# Side-chain requirements of a minibinder for a NYN domain-containing protein

A surface that mixes aromatic rings with exposed backbone and charged side chains poses a chemical problem: a binder must cover the nonpolar area without burying polar groups that have no partner. The target, a NYN domain-containing protein from Pseudonocardiaceae, presented such a surface to a helical minibinder of 94 residues. All structures and binding outcomes described here were computed, not measured.

Target sequence: MDATDKVLLIDVENAVGPNQPRPRVLRTRVSALVAAAGPVHHVMASYSHQDAHEDFTLSVLAELGVAAWRVPRHANAAEHALLCHARYAHQQGCRSFAVASADRAFTALGDYGDFEVLIWEDQPVSARLQTCARQVVRVPRPVLTPVCAVR

Starting binder: MKRDVMDEIFRAHFRFIRLMRRAYRAIRDGDLEGAREAVREMEEIARRLEDLMEAVKDAELDDFEKRLLYNTKLSLGSFRMLRRRFERAEEEAA

The two are predicted to dock like this:
Amino acid sequence: MDATDKVLLIDVENAVGPNQPRPRVLRTRVSALVAAAGPVHHVMASYSHQDAHEDFTLSVLAELGVAAWRVPRHANAAEHALLCHARYAHQQGCRSFAVASADRAFTALGDYGDFEVLIWEDQPVSARLQTCARQVVRVPRPVLTPVCAVR
Amino acid sequence: MKRDVMDEIFRAHFRFIRLMRRAYRAIRDGDLEGAREAVREMEEIARRLEDLMEAVKDAELDDFEKRLLYNTKLSLGSFRMLRRRFERAEEEAA
């Protein structure tokens, strides 16, 4: 990687929803975020999973070509994983990031390079994050079509 | 030494993910030659990833490195679904 590469980081619980979002919602929202980020080297999405259930999140993310990053289900696990990934990418030469999360924890991305924040048009964002980010990109929420049209 | 192997696992894993996206898009668009080429390269990368992960199996890894190996294995596992979808697309075109 080098300084011209951009990495997209997605916090699925923040950007899509907690509690195992429905596959159609996940696909539609992640696709919109990937499109809004523009050209990127890769996309990584963190999510939590309970082993008692089939992991449909992994399957959807794989189909979208998004690196599915399973984390333990506890506080800040997703943020920690995404920030550690950014640090490792920085060590590989990356200096540009996009993050799909409104959480102020992502102000720490400034230690690794310039970053932009992708949030939904009506999603609140912390003032600290807005101040630290290079820009805040407000993404229109996709309209979910009837189930048969999404397949 | 270990660092060099982990760096190669990182690069190969994310190349694999980019190829997965390319293959799924190619299948969606009816570009079976493009899908075949992406899948073939993914098979080569999968073998390389398995060799690299074997080379570090006894190494002392930090938390990020352990997660990289864990999630690399998940990505390799998801390749089976892509291969089945590609095979079905080839059968329908025949």

The binder met the target through helices 1 and 3. Each variant was built on and compared with the baseline, the best design up to that point.

## 1. Positions 18 and 71

Introduced into the starting binder, arginine 18 to tyrosine and asparagine 71 to tyrosine were a large setback for predicted binding. Arg18 and Asn71 had hydrogen-bonded to the target backbone at His41 and Arg70, respectively. Neither tyrosine did so, although Tyr71 still lay against target Trp69. Binder Tyr70 also lost its bond to target Arg70. The bulky rings probably could not reproduce the original polar geometry.

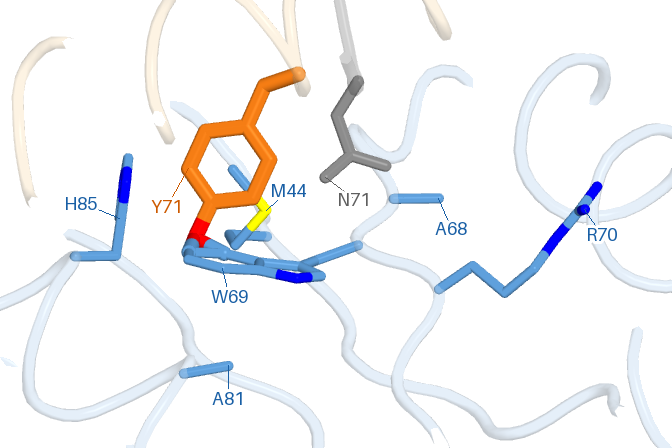
Asparagine 71 to tyrosine, with the old side chain gray, the new one orange and target residues, including Trp69 and Arg70, blue. In every panel, a dashed line is a polar contact in that particular model; the text goes by what most predictions agree on, which may be fewer bonds.

## 2. Positions 21 and 64

When arginine 21 to asparagine and phenylalanine 64 to isoleucine were applied, predicted binding fell sharply. The binder adopted a different pose. Position 21 left target Gly65 to hydrogen-bond with the backbone of target Val43, while position 64 exchanged target Cys84 and Tyr88 for Arg87. The rearrangement could not be assigned to either replacement alone.

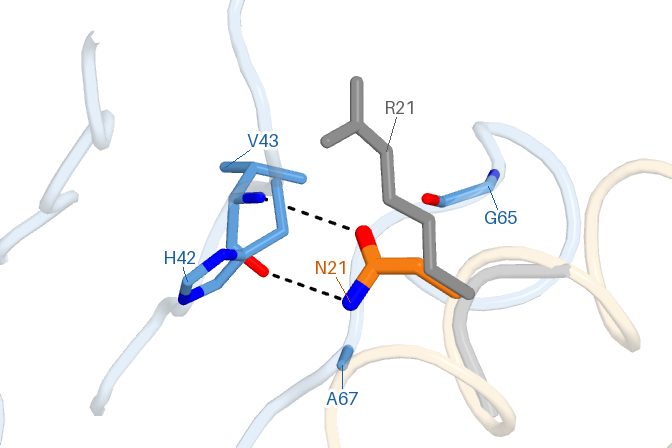
Arginine 21 to asparagine near target Val43 and Gly65, with the old binder laid onto the new pose.

## 3. Positions 7, 64 and 71

Applied together, aspartate 7 to serine, phenylalanine 64 to tryptophan and asparagine 71 to glutamate were predicted to be highly detrimental to binding. Ser7 still hydrogen-bonded to target Tyr88 and Gln92, Trp64 lay against target Trp69, His85 and Tyr88, and Glu71 retained the bond to the target backbone. Binder Leu68 lost target Trp69, but the contacts otherwise did little to explain so large a decline.

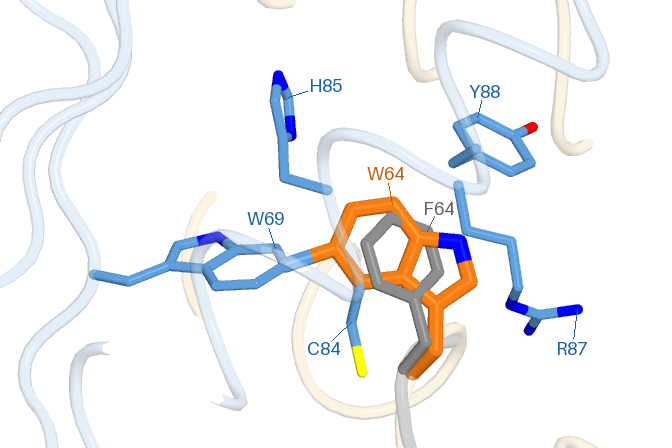
Phenylalanine 64 to tryptophan beside target Trp69, His85 and Tyr88.

## 4. Positions 21 and 67

The pairing of arginine 21 to tyrosine with arginine 67 to methionine was a setback for modelled binding. Both positions kept their partners, with Tyr21 adding target Leu64 and Met67 adding target Ala81. Binder Met81, however, parted from target Ser59. The cause was unclear, but extra local packing did not guarantee a better design.

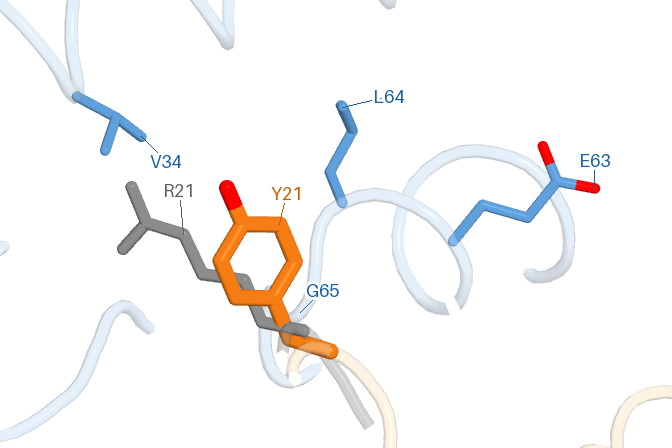
Arginine 21 to tyrosine beside target Leu64 and Gly65.

## 5. Positions 21 and 74

With arginine 21 to lysine and leucine 74 to lysine applied, predicted binding went down. Lys21 kept target Gly65 and also reached Leu64. Binder Leu74 had rested on target Leu58 and Arg70; lysine retained the former but brought a positive charge close to the arginine. Repulsion between like charges was a plausible cause.

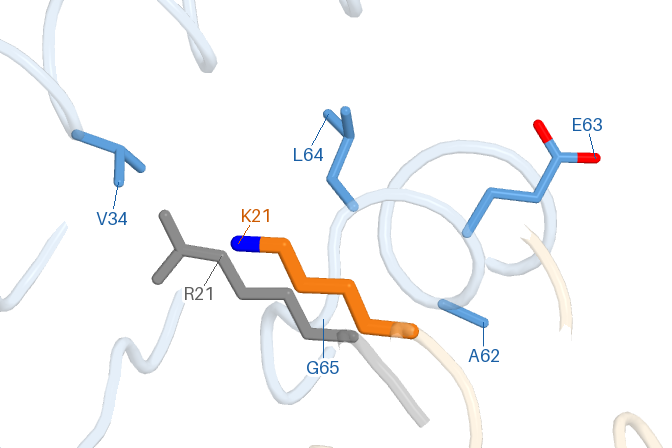
Arginine 21 to lysine near target Glu63, Leu64 and Gly65.

## 6. Positions 14 and 24

Phenylalanine 14 to lysine and tyrosine 24 to isoleucine were predicted to be severely detrimental to binding. Phe14 had covered target His42, Ala67 and His85, and Tyr24 had covered target Ala62 and Glu63. The variant could not be placed reliably on the target, so its contacts were unknown. Removing both rings may have deprived helix 1 of too much support.

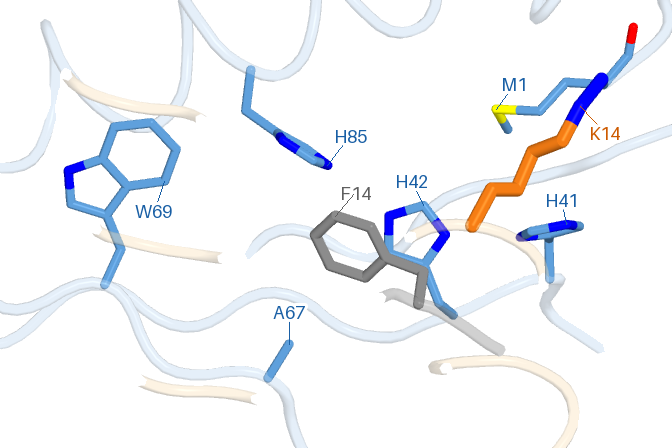
Phenylalanine 14 to lysine, shown with target His42, Ala67 and His85.

## 7. Positions 64, 68 and 74

Introduced into helix 3, phenylalanine 64 to tryptophan, leucine 68 to alanine and leucine 74 to isoleucine were a major setback for predicted binding. Trp64 retained target Cys84 and Tyr88, but the short Ala68 only grazed target Trp69, and Ile74 lost target Arg70. Packing loosened along helix 1 as well. The leucines may have supplied a reach and shape that their substitutes lacked.

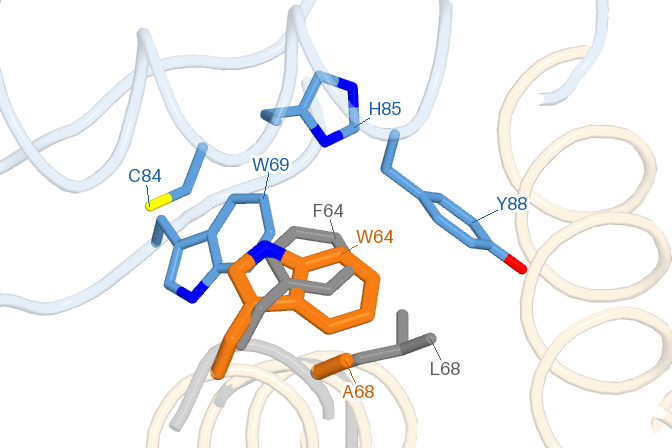
Phenylalanine 64 to tryptophan and leucine 68 to alanine near target Trp69, Cys84 and Tyr88.

## 8. Positions 13, 63 and 67

When histidine 13 to phenylalanine, aspartate 63 to glutamate and arginine 67 to leucine were applied, predicted binding went up. His13 had scarcely reached target Trp69, whereas Phe13 packed against it and target Ala67. Leu67 kept contact with the same tryptophan, and binder Glu63, like the aspartate, had no stable partner. Elsewhere, binder Arg85 gained a salt bridge to target Glu63.

A more hydrophobic cover for the tryptophan ring was a likely explanation, although no replacement was isolated. All three were carried forward in the new baseline.

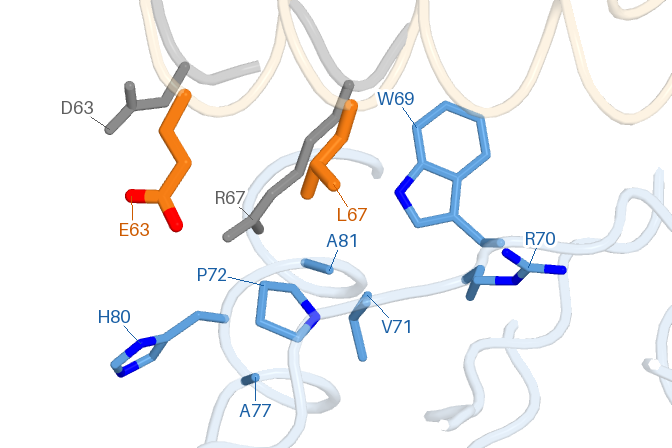
Arginine 67 to leucine and aspartate 63 to glutamate near target Trp69, His80 and Ala81.

## 9. Positions 7 and 10

Applied to this baseline, aspartate 7 to glutamate and phenylalanine 10 to methionine were predicted to be detrimental to binding. Despite its identical charge, Glu7 lost the hydrogen bonds to target Tyr88 and Gln92. Met10 kept target Tyr88 but not His85, and the pose shifted. A short polar group and a flat ring probably fitted this target helix better than longer, flexible chains.

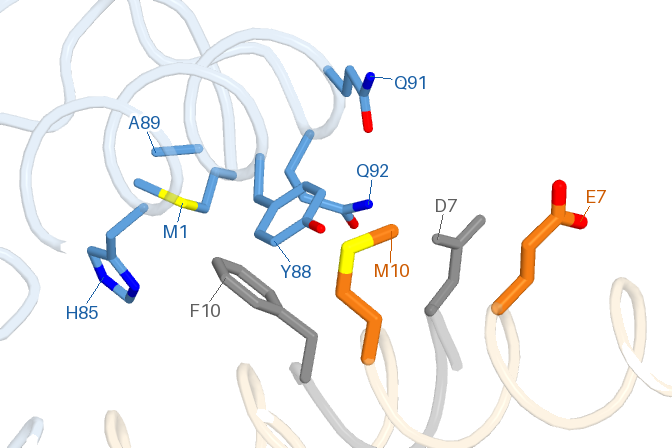
Phenylalanine 10 to methionine and aspartate 7 to glutamate beside target His85, Tyr88 and Gln92.

## 10. Positions 14 and 81

Introduced together, phenylalanine 14 to leucine and methionine 81 to glutamate were an improvement for predicted binding. Leu14 retained target His42 while giving up Ala67 and His85, and position 81 had no persistent contact before or after. On helix 3, binder Glu63 now reached target His80, and binder Leu67 reached target Ala81. The smaller leucine may have let the binder settle differently, but its contribution could not be separated from that of Glu81. Both replacements entered the baseline.

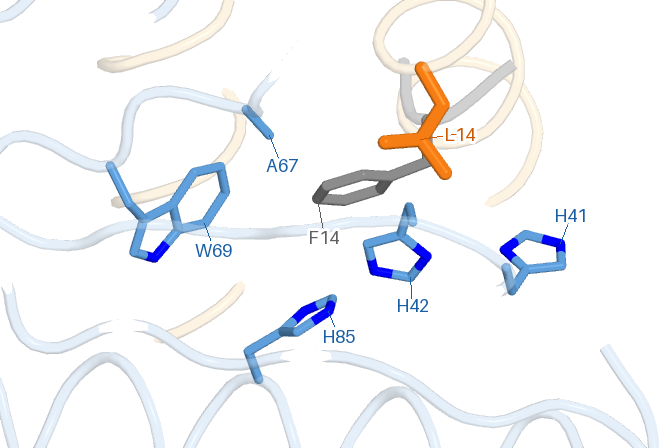
Phenylalanine 14 to leucine near target His42, Ala67 and His85.

## 11. Positions 10 and 29

When phenylalanine 10 to tryptophan and aspartate 29 to glutamate were applied, computed binding declined. Position 29 made no steady contact in either form. Trp10 added target Met1, Ala89 and Gln92, but binder Arg18 lost its bond to the target backbone, and helix 3 lost its packing against target His80 and Ala81. The larger ring apparently gained local contact at the expense of the wider interface.

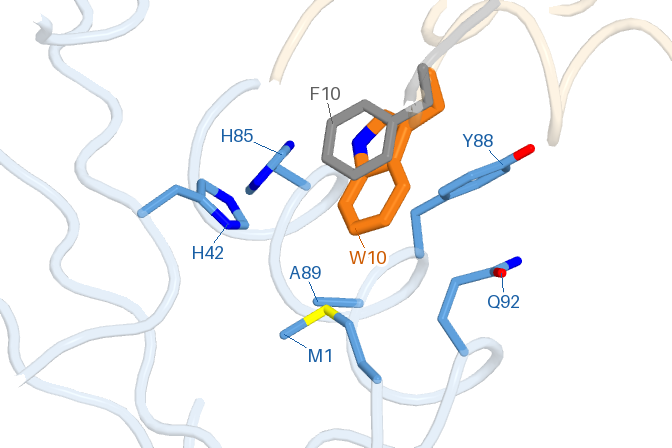
Phenylalanine 10 to tryptophan among target Met1, His85, Tyr88 and Gln92.

## 12. Positions 10 and 71

Combined with asparagine 71 to histidine, phenylalanine 10 to tryptophan was predicted to be strongly detrimental to binding. His71 preserved the asparagine's contacts, while Trp10 again spread further but left target His42. Binder Arg18 again lost its hydrogen bond, and binder Phe13 and Leu67 lost target Trp69 and Ala81, respectively. The steeper decline suggested an additional cost from histidine.

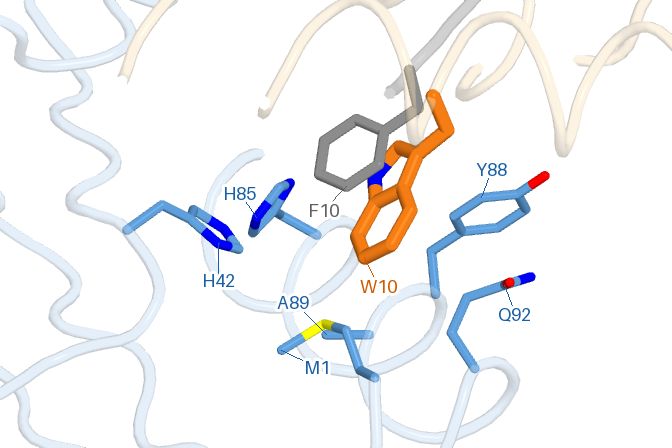
Phenylalanine 10 to tryptophan near target His42, Tyr88 and Ala89.

## 13. Positions 21 and 43

Introduced into the baseline, arginine 21 to lysine and glutamate 43 to glutamine were a neutral change for predicted binding and were not retained. Lysine, also long and positively charged, lay against target Leu64 and Gly65 as arginine had. Position 43, on helix 2, had no regular target partner. This tolerance pointed to Lys74 as the liability in variant 5, albeit on an earlier baseline.

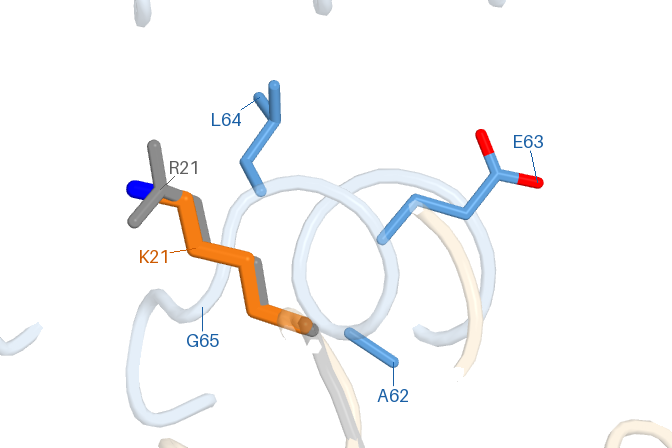
Arginine 21 to lysine beside target Leu64 and Gly65.

## 14. Positions 64, 68 and 74

With phenylalanine 64 to asparagine, leucine 68 to valine and leucine 74 to isoleucine applied, predicted binding dropped steeply. In the baseline, Phe64 contacted target Trp69, His85 and Tyr88. In the variant's shifted pose, Asn64 and Val68 both touched target Tyr88 but left Trp69, and position 74 moved from target Arg70 to Leu58. The smaller side chains at 64 and 68 probably covered the aromatic patch less well.

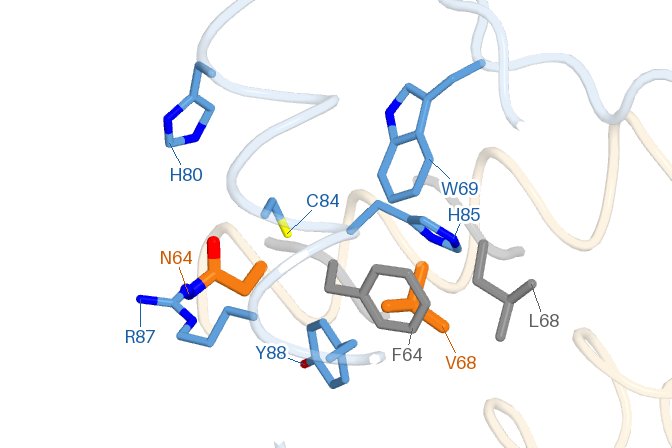
Phenylalanine 64 to asparagine and leucine 68 to valine near target Trp69, Cys84 and Tyr88.

## 15. Positions 10, 14 and 24

Applied to helix 1, phenylalanine 10 to tyrosine, leucine 14 to lysine and tyrosine 24 to phenylalanine were predicted to be highly detrimental to binding. Tyr10 gained hydrogen bonds to target His42 and His85, Lys14 lay against target His41 and His42, and Phe24 kept the tyrosine's partners. Binder Arg18 lost its bond to the target backbone. Stripping water from a hydroxyl and a charge may have cost more than the new bonds repaid.

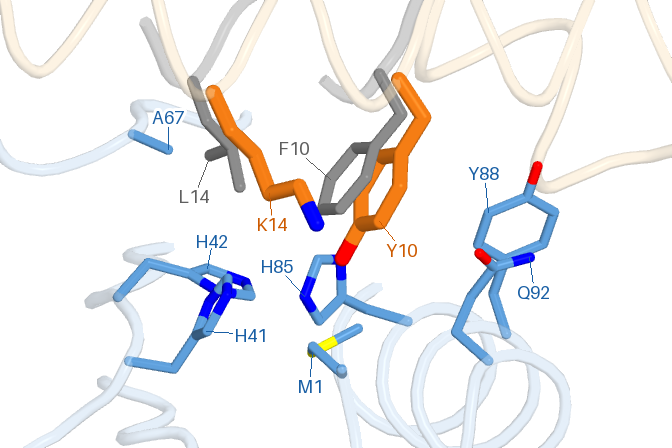
Phenylalanine 10 to tyrosine and leucine 14 to lysine near target His41, His42 and His85.

## 16. Positions 21 and 42

Arginine 21 to lysine, introduced with methionine 42 to alanine, was a neutral change for modelled binding, and the baseline stood. Lys21 again preserved contact with target Leu64 and Gly65, while neither residue at 42 steadily engaged the target. Binder Leu67 additionally reached target Cys84, without evident benefit.

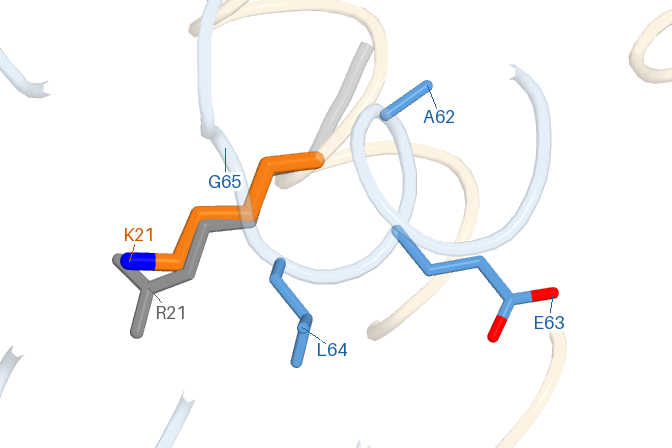
Arginine 21 to lysine near target Ala62, Leu64 and Gly65.

## 17. Positions 3, 13 and 24

When arginine 3 to lysine, phenylalanine 13 to leucine and tyrosine 24 to aspartate were applied, predicted binding fell greatly. Arg3 had made only marginal contact, and Lys3 made none that persisted. Leu13 lost target Ala67 and Trp69, while Asp24 left target Ala62 and merely brushed target Glu63, another acid. Lost aromatic packing, perhaps with charge repulsion, was the likely cause.

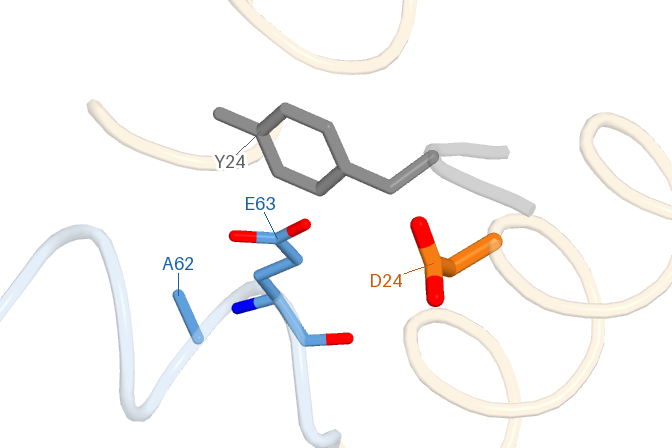
Tyrosine 24 to aspartate beside target Ala62 and Glu63.

## Requirements of the site

The best design was variant 10, which had a confidently modelled interface and was predicted to bind far better than the start. It carried histidine 13 to phenylalanine, phenylalanine 14 to leucine, aspartate 63 to glutamate, arginine 67 to leucine and methionine 81 to glutamate.

Final binder: MKRDVMDEIFRAFLRFIRLMRRAYRAIRDGDLEGAREAVREMEEIARRLEDLMEAVKDAELDEFEKLLLYNTKLSLGSFRELRRRFERAEEEAA

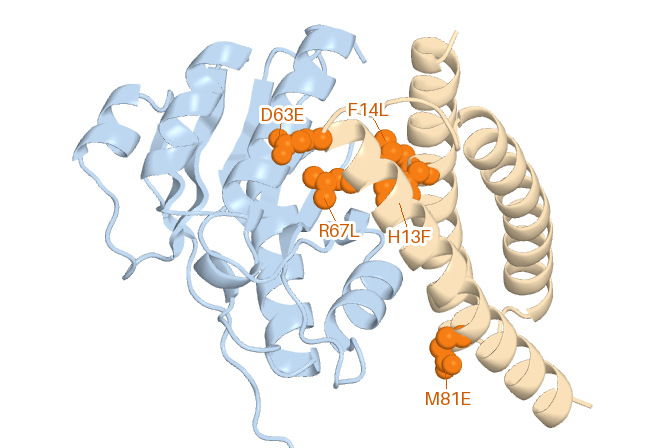
The final complex, with the target pale blue, the binder pale orange and side chains that differ from the start as orange spheres.

The predictions favored a hydrophobic cover for target Trp69, formed by binder Phe13, Phe64, Leu67 and Leu68. Beside it, they favored phenylalanine at 10 against target His42, His85 and Tyr88, and leucine at 14. Further along, the preferred residues were arginine or lysine at 21, an aromatic ring at 24 and leucine at 74. Binder Asp7 supplied hydrogen bonds to target Tyr88 and Gln92, while binder Arg18 and Asn71 paired with exposed target backbone.

Because replacements came in groups, individual preferences remained inferences. With that limit, the predictions argued against lysine at 14 or 74, tryptophan at 10 or 64, smaller side chains at 24, 64 or 68, and larger ones at 71. Overall, they favored side chains that fitted the aromatic patch and preserved the surrounding hydrogen bonds over those that simply touched more of the target.